# A Minibinder on the Polymerase Nucleotidyl Transferase Domain

The target is a polymerase nucleotidyl transferase domain-containing protein.

Target sequence: MMPMPTVEQKIRWLVDDLQAYGPERIILFGSAARGEDDEASDLDVVIVKRTSTPFVQRGVDAVRHLRPALGAVDLFVYTPEEFQRMIEDESPFLQRAVTEGRVLYEKAA

Starting binder sequence: SEEEEEEEARERALIEMVFRTLKKHFPDNYPELAELERTVPGLSIDEIWERLEALNEKMEREAEERRAQ

A model of the two together, with the target as the first chain:
Amino acid sequence: MMPMPTVEQKIRWLVDDLQAYGPERIILFGSAARGEDDEASDLDVVIVKRTSTPFVQRGVDAVRHLRPALGAVDLFVYTPEEFQRMIEDESPFLQRAVTEGRVLYEKAA
Amino acid sequence: SEEEEEEEARERALIEMVFRTLKKHFPDNYPELAELERTVPGLSIDEIWERLEALNEKMEREAEERRAQ
């Protein structure tokens, strides 16, 4: 019987798997970021990435990099310009993600 | 085949994720998105993607227009 991954193991897997996708930043938010999750819970993730792909396709592209053992994830992919603009426009969604979130990865300048 | 059925089930799960993320990204009430979501069980995968892509383009354009005003 394979050991069940902890939330922190899933986080390490997520960051490792997404390297091939080429993100500039990965932010965990929601219950997992607040420490309120367990191993069966979904992960909520904001990814900042330069792309010309339409929003509707971006999460699908990203999730195909993830190993199945990660389970259910919700991936919200924004370009740097979109991310900055939505924060400046006080998007309730992104304001909450930034306020409650943990930055899991940030590309070096 | 079983491989084709399993692949379709995975694709439908991806589509469900897309609906959840679109609702959060575009928080305004978009009746067309809710209507499309209700019709998904009766549509082929290709039809769903075609409609999602068209609707996303429309919603992005409308959101950009509101920001420019």

Every structure and every verdict on binding below was computed, from modelled complexes and how favorably their interfaces rated; nothing was measured.

## Helix 1 beside F55, D74 and F76

The first round combined R20→P + T21→E + E60→D. In the starting binder, R20 on helix 1 formed a salt bridge with target D74, and its neighbor T21 sat against target F55 and F76. E60, on helix 3, only grazed F55. Introduced into this binder, the trio was predicted to be a severe setback for binding, so the start remained the running best. The model gave no trustworthy placement of the altered binder, so its contacts cannot be read. Proline tends to break helices, which may have contributed, but the three substitutions were not separated.

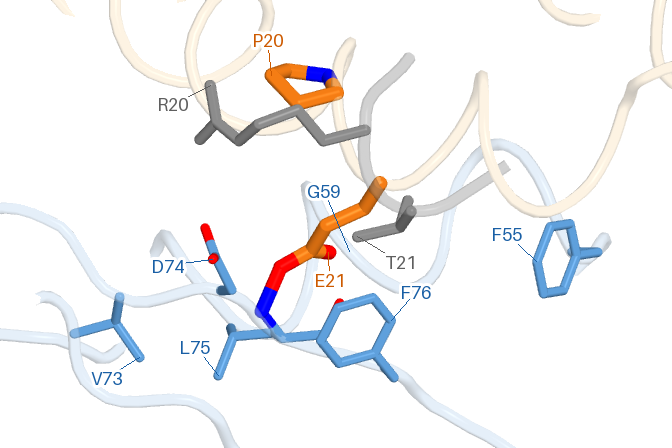
R20→P and T21→E near target residues F55, D74 and F76, with the old side chains in gray, the new ones in orange and the target's residues in blue. In every panel, a dashed line is a polar contact in that particular model; the text goes by what most predictions agree on, which may be fewer bonds.

The next round brought V18→A + L22→F + K24→F, all on helix 1. V18 lightly touched target V56 and V60, L22 lay on F55, and K24 rested along F76 and F93. Taken together, these substitutions seemed, by prediction, to hurt binding, and the running best did not change. F22 kept F55 and added V56, F24 held the same two aromatic residues as the lysine, and A18 kept only a faint touch on V56. These contacts do not explain the loss, and no single substitution can be blamed.

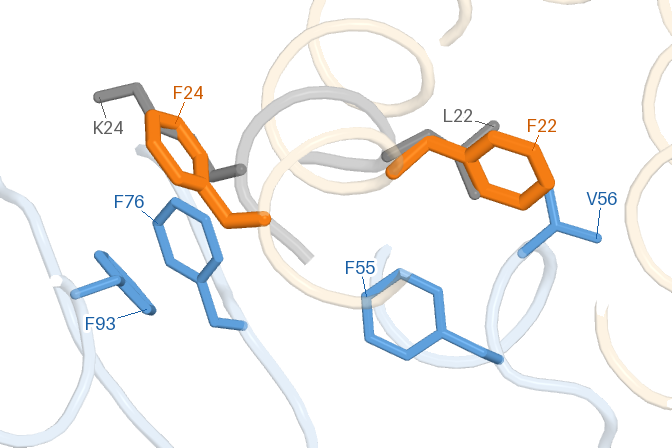
L22→F and K24→F beside target residues F55, V56, F76 and F93.

T21→V + H25→Q followed. T21 still touched F55 and F76, while H25 lay against target F55, Y78 and M86 and hydrogen-bonded to Y78. Against the running best, the pair likely tied on binding, and it was not carried forward. V21 kept both phenylalanines and added D74; Q25 kept F55 and the hydrogen bond to Y78 but lost M86. Elsewhere, R20 gained a salt bridge with D42 and K24 one with D74, while K24 left F93. Gains and losses may simply have offset each other.

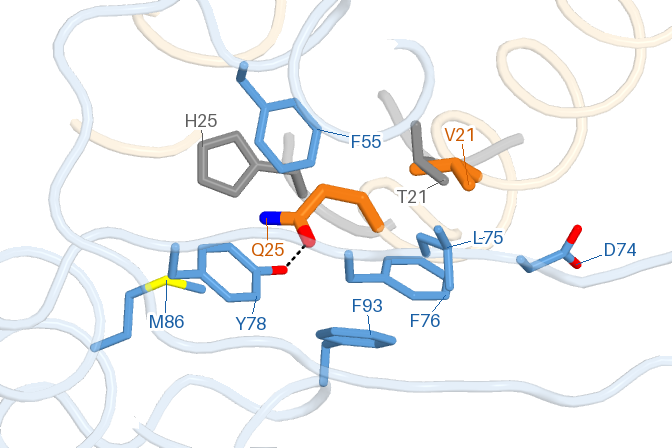
T21→V and H25→Q near target residues F55, D74, F76, Y78 and M86.

## Helix 3 over V56 and Q57

E53→F was tried alone. E53, on helix 3, made only slight contact with target V56 and Q57. With this substitution, the predicted affinity of the binder for the target stayed about where it was, and the running best stood. F53 settled firmly against both residues, but E11 on helix 1 lost its salt bridge with target R64. The added nonpolar contact may have been cancelled by that lost charge pair.

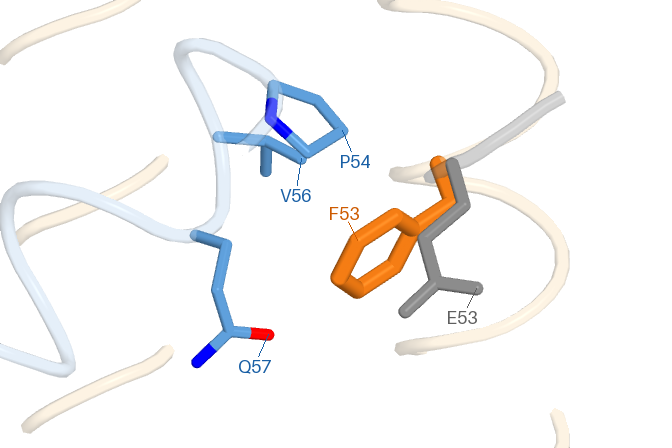
E53→F beside target residues P54, V56 and Q57.

## Helix 1 beside V60, V63 and R64

L14→E was also a single substitution. L14, near the start of helix 1, lay against target V60 and V63. For the binder in complex with the target, this was modelled as an affinity-enhancing change, and E14 entered the running best. The glutamate stayed against both valines and formed a salt bridge with R64, while E11 gave up its own. An acid at position 14 probably suits this spot because it pairs with the arginine without giving up the nonpolar contact.

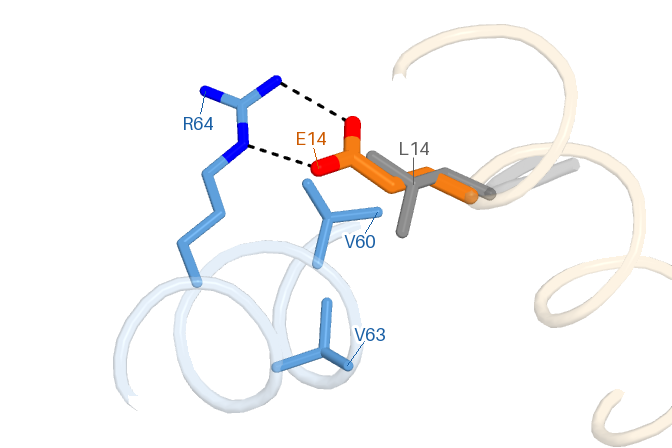
L14→E beside target residues V60, V63 and R64.

V18→F came next, alone. V18 still only brushed V56 and V60. Introduced into this binder, it was predicted to be a major setback for binding, and V18 was retained. The model again offered no dependable placement, so there are no new contacts to interpret. The much larger phenylalanine ring may not fit where valine sits.

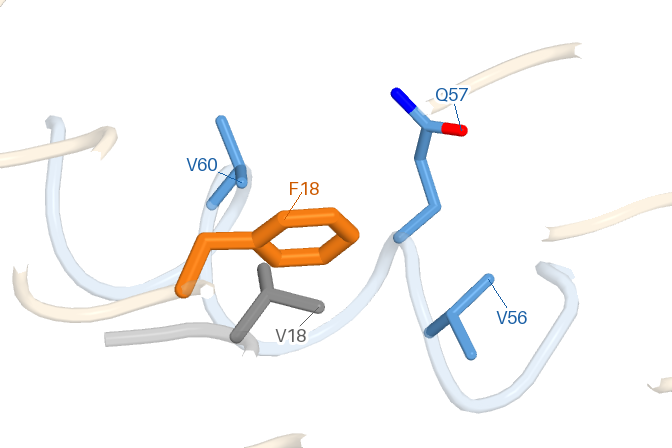
V18→F near target residues V56, Q57 and V60.

The following round paired M17→F + I45→P. In the running best, M17 on helix 1 reached target G59, V60, V63, D74 and L75; I45, on helix 3, had no steady contact with the target. The pair seemed, by prediction, to hurt binding badly, and it was dropped. F17 kept most of the methionine's contacts but lost D74, and W49 on helix 3 came away from V60. A proline within helix 3 could have disturbed that helix, though the pair leaves the cause open.

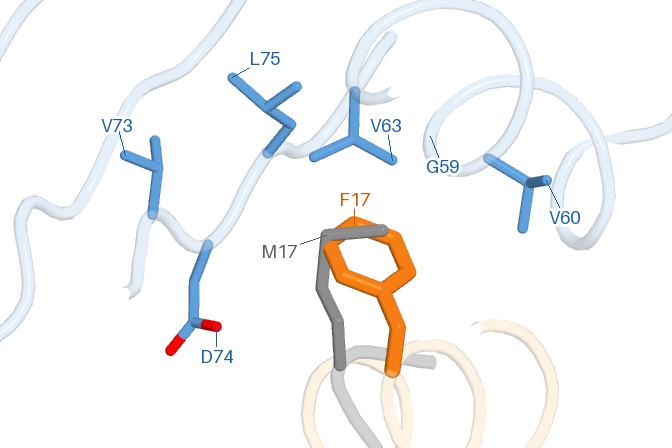
M17→F among target residues G59, V60, V63, D74 and L75.

M17→I + R20→N + W49→T spanned both helices. M17 had the same broad set of contacts, R20 was paired with D74, and W49 lay against V56 and V60. Against the running best, the trio likely lost on binding by a wide margin, and none of it was kept. I17 retained only V63, while N20 and T49 had no steady target contact. Asparagine carries no charge to pair with D74, and threonine is far smaller than tryptophan; either could matter, but their shares are unknown.

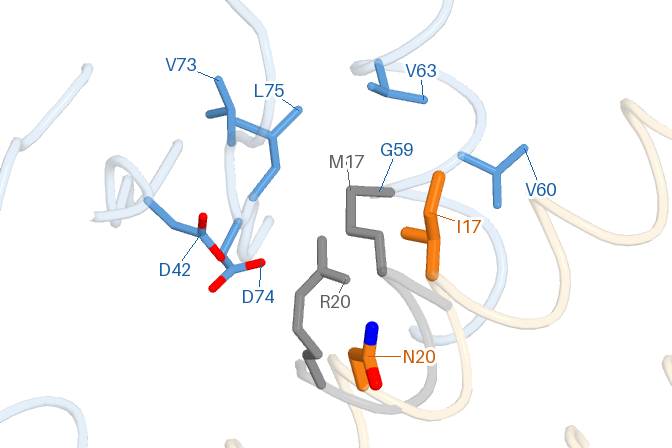
M17→I and R20→N near target residues D42, G59, V63, D74 and L75.

## Helix 3 from V56 to D89

The next round joined E53→I + N56→Q + R67→K, all on helix 3. E53 touched V56 and Q57 lightly, N56 lay on V56, and R67, near the binder's end, sat close to the like-charged target R85. With these substitutions, the predicted affinity held roughly level, and the running best was unchanged. I53 still only brushed V56, and Q56 kept its contact there. K67 remained near R85 but formed a salt bridge with target D89. That new charge pair did not, in this company, produce a predicted gain.

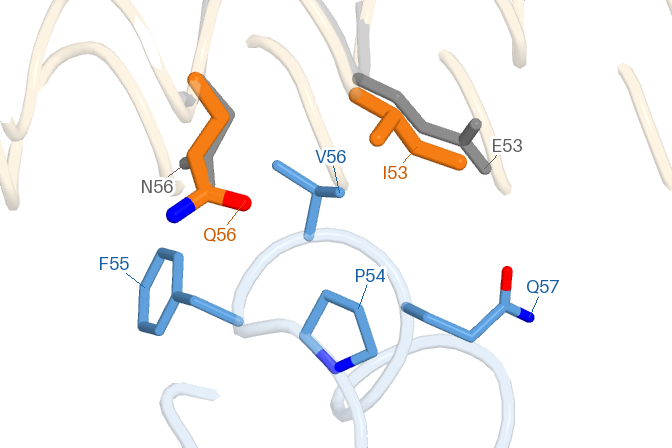
E53→I and N56→Q near target residues P54, F55, V56 and Q57.

T21→V + R67→K then appeared together. T21 now touched D74 and F76, and R67 was still near R85. For the binder in complex with the target, the pair was modelled as an affinity-enhancing change, and V21 and K67 joined the running best. V21 added F55 to its contacts, and K67 paired with D89 without the listed crowding against R85. Nonpolar valine beside phenylalanines and lysine beside an acid are both sensible matches, but the gain cannot be divided between them.

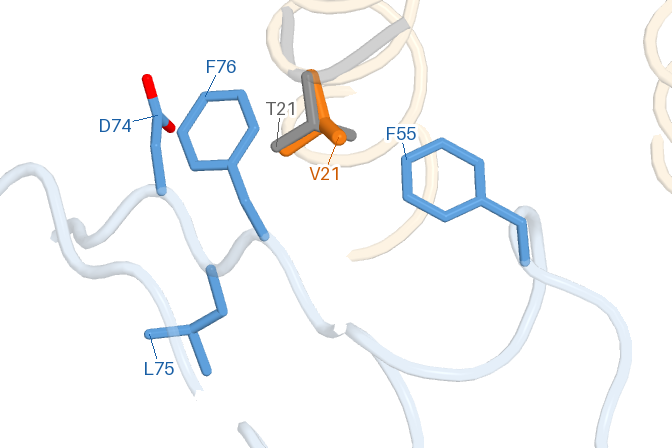
T21→V near target residues F55, D74 and F76.

## Helix 1 from G59 to Y78

R10→E + M17→L was next. R10 had no steady target contact; M17 still spanned G59, V60, V63, D74 and L75. Introduced into this binder, the pair was predicted to be a setback for binding, and the running best stayed put. E10 also made no steady contact, while L17 kept only G59 and V63. The narrower reach of leucine is a plausible reason, although R10→E was not tested apart from it.

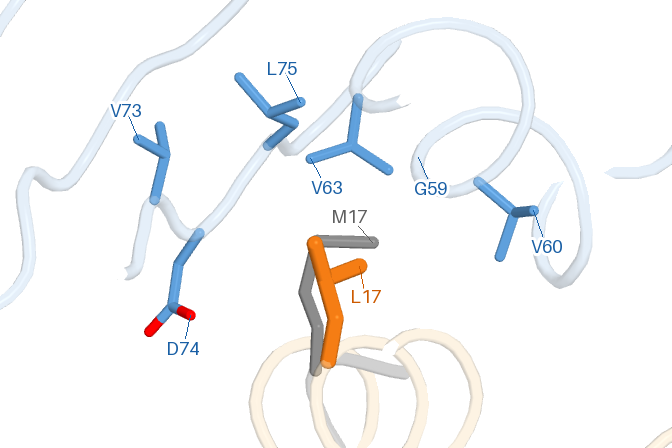
M17→L among target residues G59, V60, V63, D74 and L75.

R10→K + H25→W + K67→V followed. R10 remained free of the target, H25 touched F55, Y78 and M86 with its hydrogen bond to Y78, and K67 was paired with D89. The trio seemed, by prediction, to hurt binding severely, and it was left behind. W25 gained F93 but lost F55 and the hydrogen bond, and V67 made no steady contact. Valine has no charge with which to replace the lysine's salt bridge, one likely cost among several possible ones.

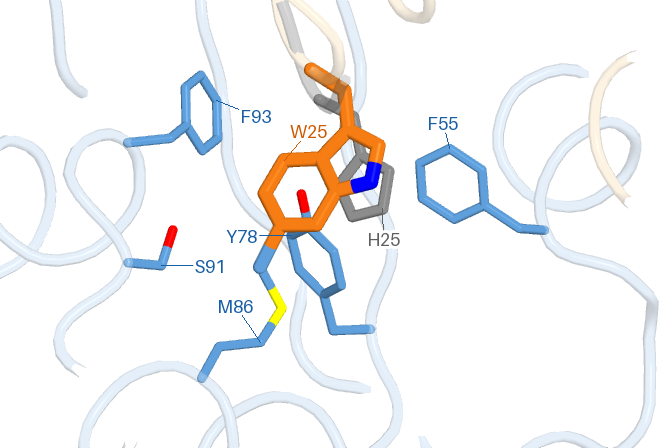
H25→W near target residues F55, Y78, M86 and F93.

## Helix 3 beside F55 and V56

This round combined Y30→A + W49→L + N56→H. Y30, on helix 2, had no steady target contact; W49 covered V56, Q57 and V60; N56 lay on V56. Against the running best, the trio likely won on binding, and all three substitutions were carried forward. L49 kept only V56, while H56 held V56 and added F55. L52 also gained V56, and E53 gained P54, but M17, K24 and H25 each lost a contact. The aromatic histidine beside F55 may have helped, yet the mixed contacts do not settle which substitution mattered.

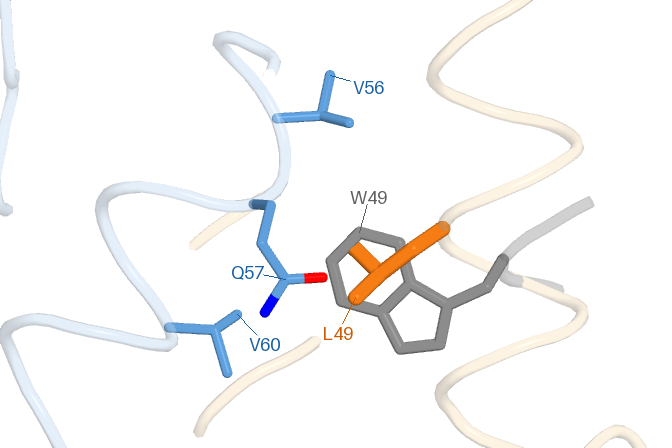
W49→L near target residues V56, Q57 and V60.

## The charged positions of helix 1

K24→P stood alone. In the running best, K24 formed salt bridges with target D44 and D74 and lay against F76. With this substitution, the predicted affinity of the binder for the target fell sharply, and K24 stayed. P24 touched only F93. R20 also lost its hydrogen bond to the backbone of target V73, and H56 came off V56. Proline removes the positive charge and tends to distort a helix, either of which could explain the loss.

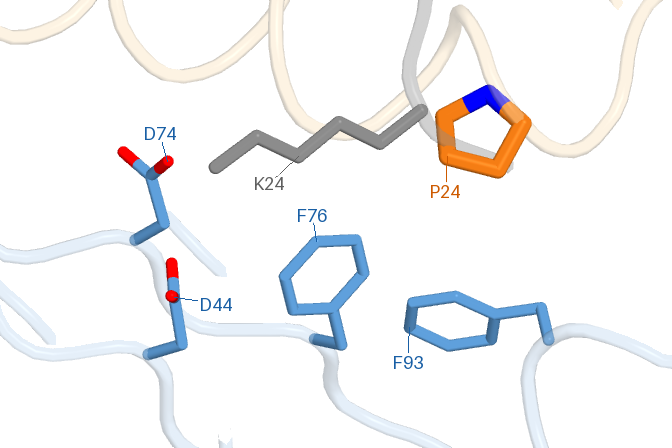
K24→P near target residues D44, D74, F76 and F93.

E14→R + R20→K changed two charged positions. E14 paired with R64 while touching V60 and V63; R20 paired with D42 and D74 and hydrogen-bonded to the backbone of V73. For the binder in complex with the target, this was modelled as a strongly affinity-reducing change, and the running best held. R14 faced the like-charged R64, though E11 regained a salt bridge there. K20 kept both acids but lost the hydrogen bond. Repulsion at R64 is a likely contributor, not an isolated cause.

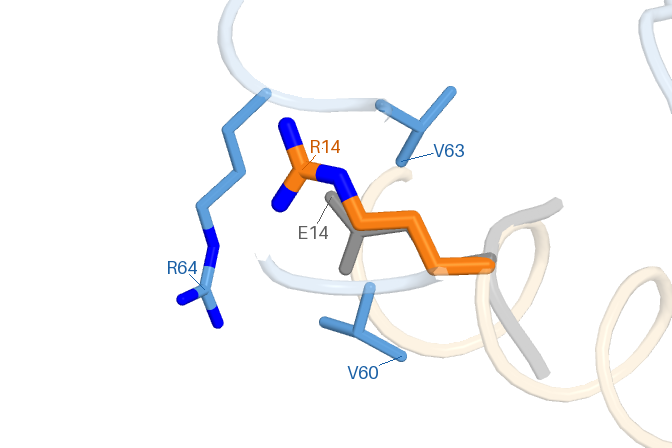
E14→R beside target residues V60, V63 and R64.

## Outside the contact surface

T39→R + A54→E placed charges on helices 2 and 3, at positions with no steady target contact. Introduced into this binder, the pair was predicted to be neutral for binding and was not adopted. Neither new side chain reached the target, which fits the flat result.

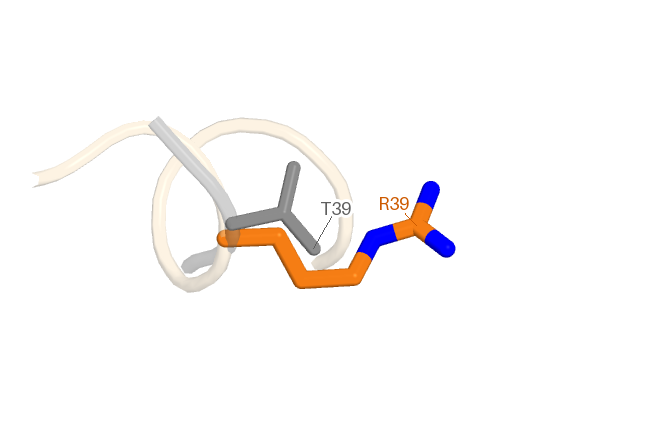
T39→R on helix 2 of the binder, with no target residue close enough to be drawn.

## The best design

The overall best was the running best from the round that introduced A30, L49 and H56. It combines L14→E, T21→V, Y30→A, W49→L, N56→H and R67→K, and its predicted binding is far better than the start's.

Final binder sequence: SEEEEEEEARERAEIEMVFRVLKKHFPDNAPELAELERTVPGLSIDEILERLEALHEKMEREAEERKAQ

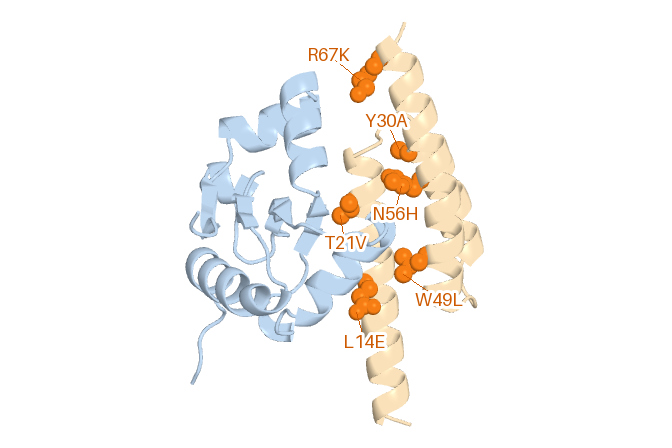
The whole final complex, with the target in pale blue, the binder in pale orange and the side chains that differ from the start as orange spheres.

## What this target wants from a binder

The predictions favor a helix 1 that matches charge with charge. Position 14 wants an acid facing target R64; leucine was poorer there, and arginine appeared in a heavy loss. Positions 20 and 24 favor arginine and lysine, which pair with target D42, D44 and D74. Replacing R20 always accompanied a large predicted loss, though never on its own.

Between those charges, methionine at 17 is the safest choice: phenylalanine, isoleucine and leucine all came with losses, always alongside other substitutions. Position 21 accepts valine against D74 and F76. Position 18 should stay modest in size, since phenylalanine alone was strongly unfavorable. Histidine at 25 suits Y78 and M86; glutamine shared in a tie, tryptophan in a large loss.

On helix 3, leucine at 49 and histidine at 56 belong to the best design, facing V56 and, for the histidine, F55 too, but their separate value is unproven. Position 53 looks tolerant. Lysine at 67 can pair with D89, a plausible but unisolated benefit.

What to avoid is proline inside these helices, like charge facing R64, and the loss of positive charge near the target's acids. Charges placed beyond reach of the target, as at 39 and 54, are not expected to help.